# Reshaping a minibinder against a Prevotellaceae helix-turn-helix regulator

The target was a helix-turn-helix transcriptional regulator from Prevotellaceae, possibly a single domain of the full protein.

Target sequence: MSDEDWKELADTVEKTIPNFIPRLKNKLNDKDYQICLLIRLGFTTSLIARLLGLSDAAISKSRKTMLKKLCGKIGKPKDFDKYVLQIQ

The site combined a helical face running from D5 to T16, flanked by loop residues M1 and I17, with a stretch from L38 to L51 that crossed the G42–T44 loop. L85 and Q88 lay at one edge. Nonpolar side chains such as L9, V13, L41, F43 and L47 sat among the charges of D5, E8, R40 and R50.

The starting minibinder, 91 residues long: MSKKEKKKEKEKEKEQKRAELWLFLLKLLIKEVDEEKDKKRLKKLKEILEEMKEDFKELVKKYPDKLDDKLIEKFQKIVKKALEKIDKKLN

Modelled complex:
């Protein structure tokens, strides 16, 4: 997906889930932002890995890192998914 | 409406919105299929679309009566059409 496609998706997500993009703004690099966006949409880690051309291990590491960056917690990758999926 | 019914209605709306975003992403991937000429990249797009198709089926099973039937039919039709386009381009 091109940078323009990612922007179109993010714009559509913001219209649909208005509090999501503001919570991520200026906190994540592009890769982590894309992973976070796809987690919010409910994709499996397998599909996310395939879409982004990343390993399952890289995605698990990113989820733990984002949990610390966004929530101030040390935990499991699934704990980050729970946080992300609750954002309305 | 009871408290339980209000919670079910909100969950239905949440899952419907998520499925609509899946449909939007599917439409972006179809644009990639239409523009892509490299067979190696088309095979990768085919793998993505096949997995997305199967994952959407699991979403429908997990949330019975949460998704609009028209949305389900539209997603399934569009992903099928996208996979057929890839197969034609690979031949």
């Amino acid at each position: 997906m091109s940078d323009e496609d990612w922007k179109e998706l993010a714009d559509t997500v913001e219209k649909t889930i208005p509090n999501f993009i503001p919570r991520l703004k200026n906190k994540l690099n592009d890769k982590d932002y894309q992973i976070c966006l796809l987690i919010r949409l409910g994709f499996t880690t397998s599909l996310i890995a395939r879409l982004l051309g990343l390993s399952d291990a890289a995605i698990s590491k990113s989820r733990k890192t984002m949990l610390k960056k966004l929530c101030g917690k040390i935990g499991k990758p699934k704990d980050f998914d729970k946080y992300v999926l609750q954002i309305q | 409406m009871s408290k339980k019914e209000k919670k079910k209605e909100k969950e239905k709306e949440k899952e419907q919105k998520r499925a609509e975003l899946w449909l939007f992403l599917l439409k972006l991937l179809i644009k990639e299929v239409d523009e892509e000429k490299d067979k190696k990249r088309l095979k990768k797009l085919k793998e993505i679309l096949e997995e997305m198709k199967e994952d959407f089926k699991e979403l429908v099973k997990k949330y019975p009566d949460k998704l609009d039937d028209k949305l389900i039919e539209k997603f399934q039709k569009i992903v099928k059409k996208a996979l057929e386009k890839i197969d034609k381009k690979l031949n």

Its first helix lay along the target's N-terminal face and over L41 and F43, while its second covered T44 to L51. All structures and all effects on binding were computed, not measured. Each variant was made from the template, meaning the best design at that point.

## 1. K14E

With K14E, the binder's predicted hold on the target tightened. In helix 1, the lysine had hydrogen-bonded to the backbone of target L85; the glutamate instead formed a salt bridge with target R40. An acid probably suited that arginine's neighborhood better, and this variant became the template.

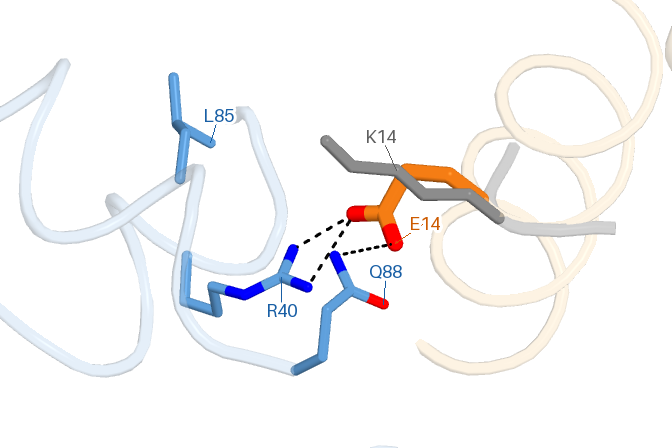
K14E near target R40, L85 and Q88, with the old side chain gray, the new one orange and target residues blue. These views use one predicted model apiece and draw its polar contacts as dashes; the description keeps to bonds found in a majority of the models.

## 2. L21M

The computed consequence of L21M was a loss in binding. The helix 1 leucine had nestled among target T12, V13, T16, I17 and L41, whereas methionine gave up T16 and I17. A branched side chain seemed to fill this patch better, and leucine stayed.

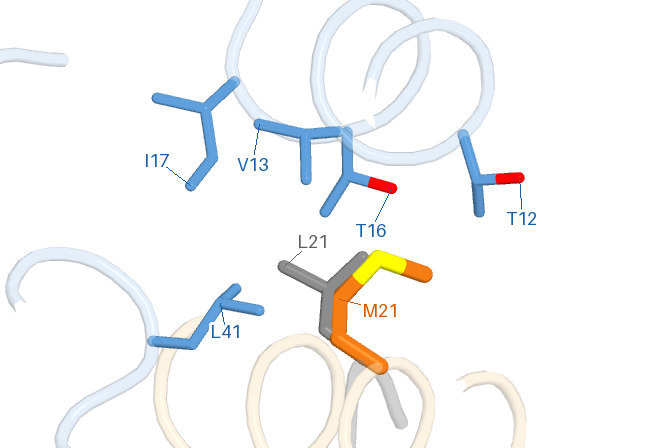
L21M among target T12, V13, T16, I17 and L41.

## 3. E14P/R18Y/L29F

The binder bearing E14P/R18Y/L29F was predicted to fall far short of the template. It could not be placed reliably, so its contacts were unknown. The old side chains had met target R40, L41, M1 and L51. Proline removed the bridging acid and may have distorted helix 1, but no swap could be blamed alone.

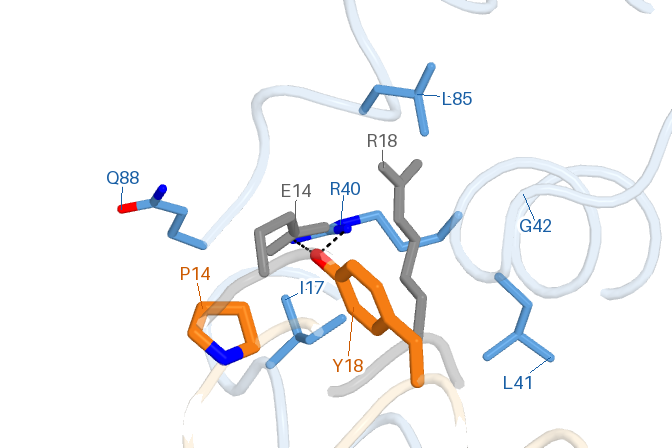
R18Y and E14P near target R40, L41, G42 and L85.

## 4. E51T

Swapping in E51T left modelled binding about level with the template, which was retained. The helix 2 glutamate had hydrogen-bonded to target S46 and the L47 backbone and paired with R50. Threonine rested against L47 and R50 and hydrogen-bonded to the latter, suggesting that the charge was dispensable.

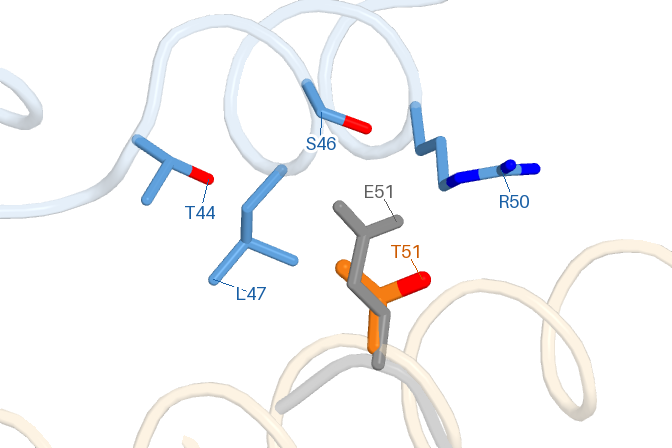
E51T beside target T44, S46, L47 and R50.

## 5. L21G/D55E

The binder was altered by L21G/D55E, and its predicted grip loosened. Glycine only grazed target L41, vacating the patch leucine had filled. In helix 2, glutamate kept the hydrogen bond to target T44 and added packing against T44 and L47. The missing leucine was the likelier cause, though the swaps were not separated.

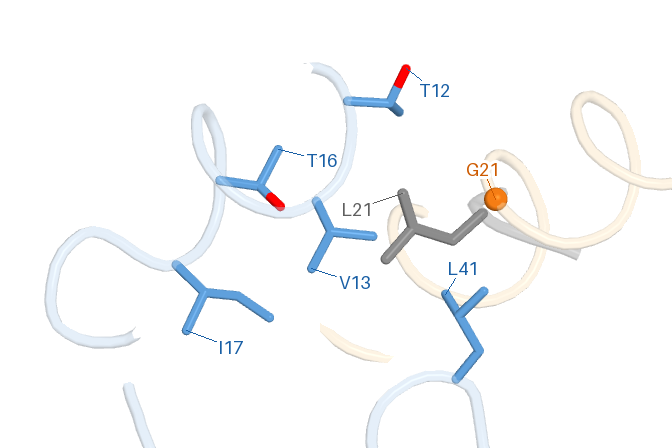
L21G facing target T12, V13, T16, I17 and L41.

## 6. F24Y/M52E

Following F24Y/M52E, the target was expected to be bound far worse than by the template. No trustworthy arrangement emerged. Binder F24 had lain on target E8, L9 and T12, and binder M52 on target L47. A charge against that leucine could have been costly, as could the added hydroxyl.

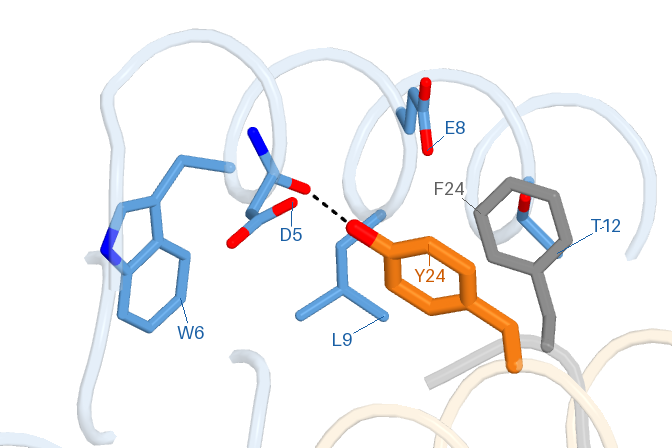
F24Y near target D5, E8, L9 and T12.

## 7. F24H

With F24H, the computed hold was essentially unchanged. Histidine covered target E8, L9 and T12 as phenylalanine had, although binder K31 lost its salt bridge to E8. This helix 1 position apparently tolerated a more polar ring, but the template kept phenylalanine.

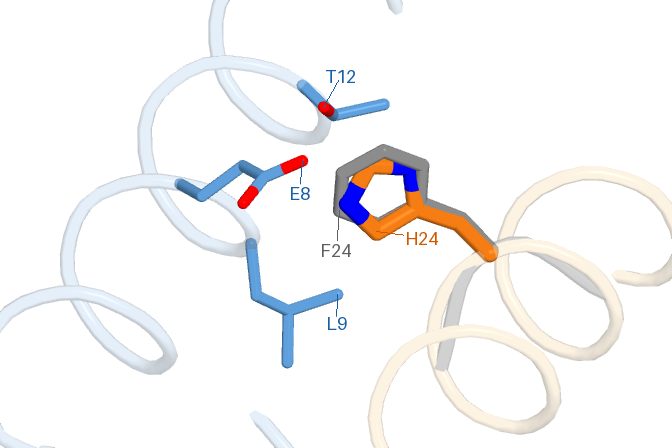
F24H against target E8, L9 and T12.

## 8. R18Y/W22L/E32K

For R18Y/W22L/E32K, the prediction was a large loss in binding, with no dependable placement. Binder R18 had touched target L41, while binder W22 and E32 had hydrogen-bonded to the backbones of target L41 and M1, respectively. Leucine's side chain could form no such bond, and lysine reversed a charge, but their shares in the loss were unresolved.

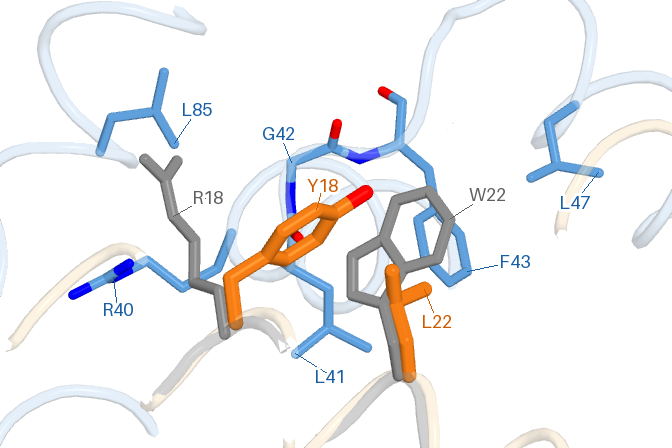
R18Y and W22L near target R40, L41 and F43, with the variant laid onto the earlier design's pose.

## 9. W22Y/F24Y

The binder bearing W22Y/F24Y badly underperformed the template in the modelling. Its Y22 still touched target F43 but lacked tryptophan's bond to the L41 backbone. Its Y24 left target E8, L9 and T12 for M1 and D5, hydrogen-bonding to D5. Other helix 1 contacts also vanished, suggesting that the helix had shifted.

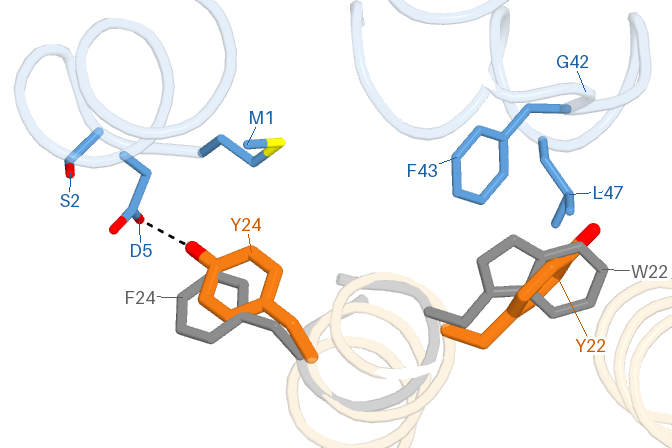
F24Y and W22Y near target M1, D5 and F43, with the old binder laid onto the new pose.

## 10. W22F/E32D

Swapping in W22F/E32D gave a much weaker predicted binder. Phenylalanine preserved the contact with target F43 but could not hydrogen-bond to the L41 backbone. Aspartate kept the bond to target M1 while sitting near the like charge of D5. Either the lost bond or the repulsion could have contributed.

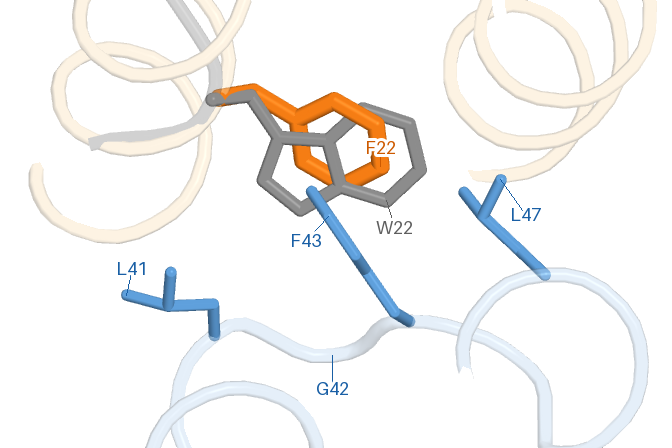
W22F beside target L41, G42, F43 and L47.

## 11. E32D/M52L

The binder received E32D/M52L, and its modelled grip tightened. Leucine retained methionine's contact with target L47 and also reached F43, plausibly improving the nonpolar fit. Aspartate kept its bond to target M1 and packed against it, despite nearby D5. Both swaps entered the template, and aspartate's acceptance here pointed to W22F as the previous variant's likelier problem.

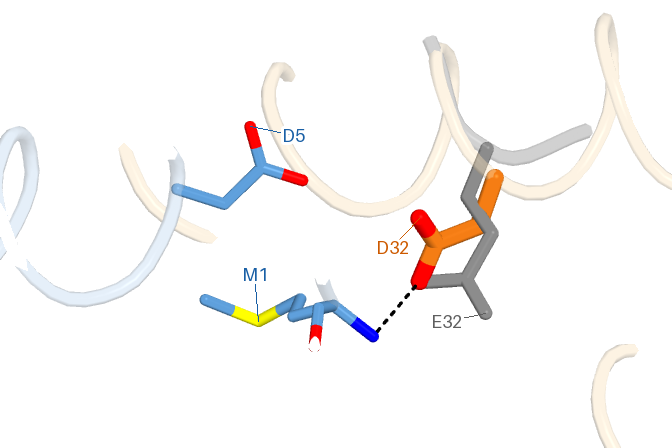
E32D beside target M1 and D5.

## 12. W22Q

Following W22Q, the target was predicted to be bound about as well as before, and the template stood. Like tryptophan, glutamine touched target F43 and hydrogen-bonded to the L41 backbone; binder E14 and K17 also gained bonds to target Q88. A well-placed donor seemed to matter more here than an aromatic ring.

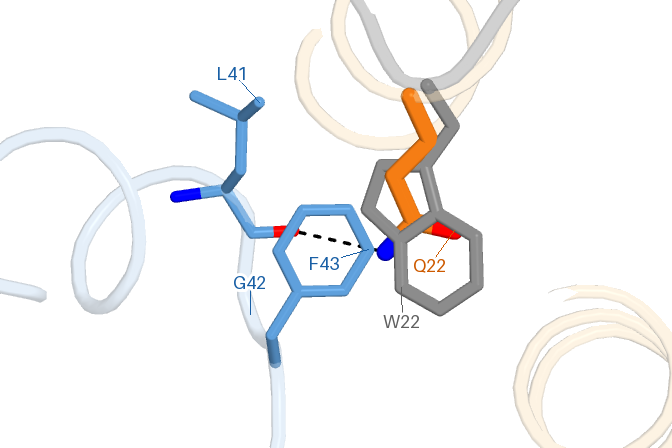
W22Q beside target L41, G42 and F43.

## 13. L21A/E51V/L52F

With L21A/E51V/L52F, the computed hold loosened sharply. Alanine kept only target L41 from leucine's patch. Valine lay against target L47 and R50 without glutamate's polar bonds, and phenylalanine still met F43 and L47. Shrinking binder position 21 fitted the earlier losses, though the other swaps may have contributed.

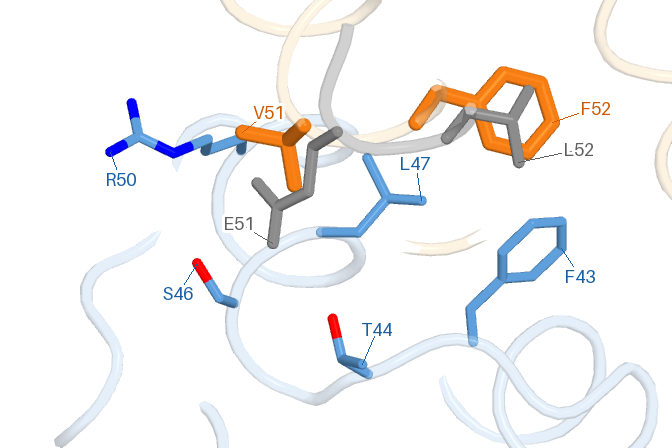
E51V and L52F near target F43, S46, L47 and R50.

## 14. K17R/L29G/D32E

K17R/L29G/D32E brought a steep drop in predicted binding, and the complex was too uncertain to read. Binder K17 had leaned on target T16, and binder L29 and D32 on target M1. Glycine removed a side chain that also reached target L51 and may have destabilized helix 1, but its effect was not isolated.

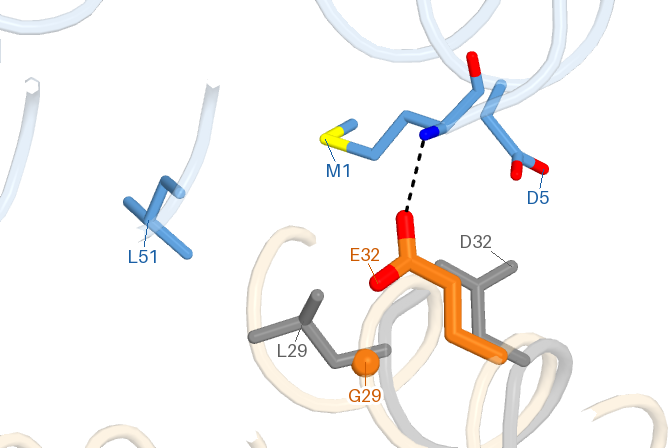
D32E and L29G near target M1, D5 and L51.

## 15. K44E

The binder bearing K44E was predicted to underperform the template, so lysine stayed. Neither residue at this helix 2 position touched the target consistently, and the contacts did not explain the loss.

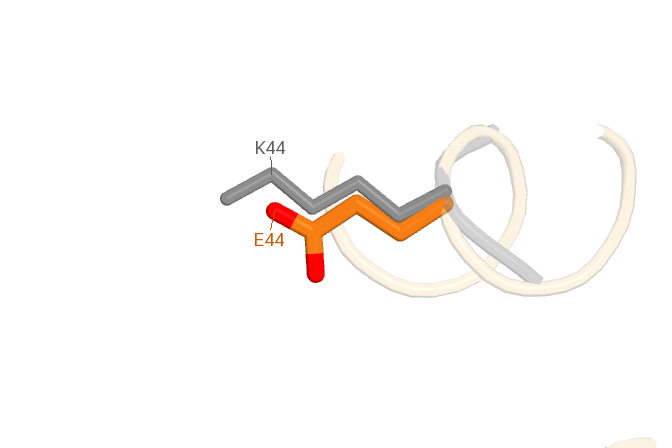
K44E, with no target residue close enough to be drawn.

## 16. R18L/F24V

Swapping in R18L/F24V left expected binding much like the template's, and neither swap was kept. Leucine took over arginine's contact with target L41. Valine merely brushed target L9 and T12, while binder L28 picked up target E8. Full coverage by the phenylalanine ring appeared unnecessary, at least in this pairing.

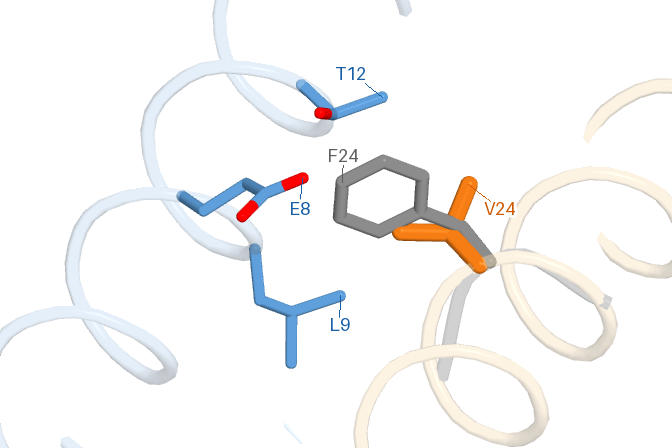
F24V facing target E8, L9 and T12.

## 17. R18M/W22Q/E51L

The binder was altered by R18M/W22Q/E51L, which tightened its predicted grip and made it the template. Methionine extended arginine's contact with target L41 to G42, and glutamine preserved the L41 backbone bond. Leucine gave up glutamate's polar bonds and lay across target S46, L47 and R50. Since W22Q alone had been neutral, the nonpolar swaps plausibly helped, though neither was tested singly.

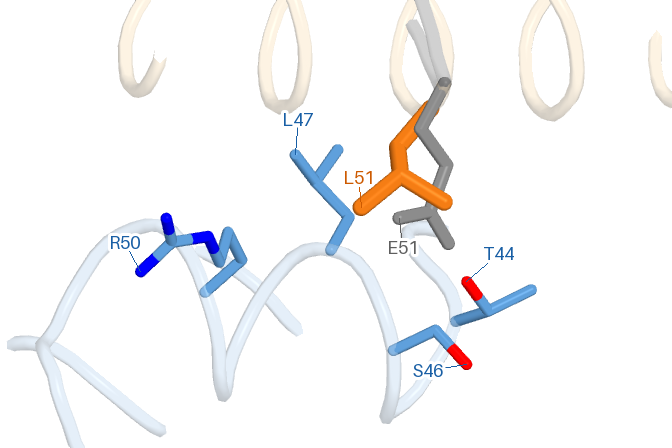
E51L beside target T44, S46, L47 and R50.

## 18. K44E

Following K44E on this template, modelled binding was about the same, and the swap was not adopted. Lysine had now been resting on target R50, whereas glutamate found no lasting partner. Binder L28 and D32 regained contacts with target D5 and M1, respectively. Why the swap had been costlier before remained unclear.

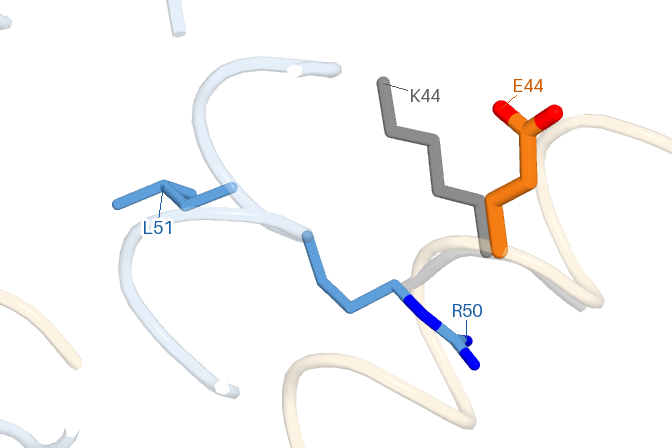
K44E near target R50 and L51.

## The best design and what the target wants

The best design was variant 17, carrying K14E/R18M/W22Q/E32D/E51L/M52L. It was predicted to bind far better than the start, with a confidently modelled interface.

Final sequence: MSKKEKKKEKEKEEEQKMAELQLFLLKLLIKDVDEEKDKKRLKKLKEILELLKEDFKELVKKYPDKLDDKLIEKFQKIVKKALEKIDKKLN

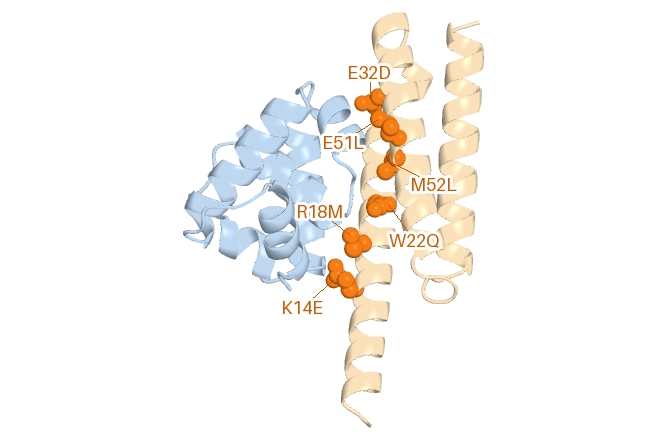
The final complex, with the target pale blue, the binder pale orange and side chains differing from the start as orange spheres.

On binder helix 1, the predictions favored an acid at position 14 facing target R40, and leucine at 21 filling the patch around target V13 and L41. Position 22 did best with a donor reaching the L41 backbone, either tryptophan or glutamine. Methionine at 18 and aspartate at 32 belonged to improved combinations, while leucines at 25, 28 and 29 continued the packing. Position 24 accepted phenylalanine, histidine or, alongside R18L, valine.

On helix 2, the favored design placed leucines at 51 and 52 around target L47. They were flanked by binder E47 and I48 against target R50, and by binder D55 hydrogen-bonding to target T44.

The predictions argued against replacing binder L21 or losing the backbone bond made by position 22. Proline or glycine in helix 1, tyrosine at 18 or 24, and glutamate or phenylalanine at 52 also looked risky, although each appeared only alongside other swaps.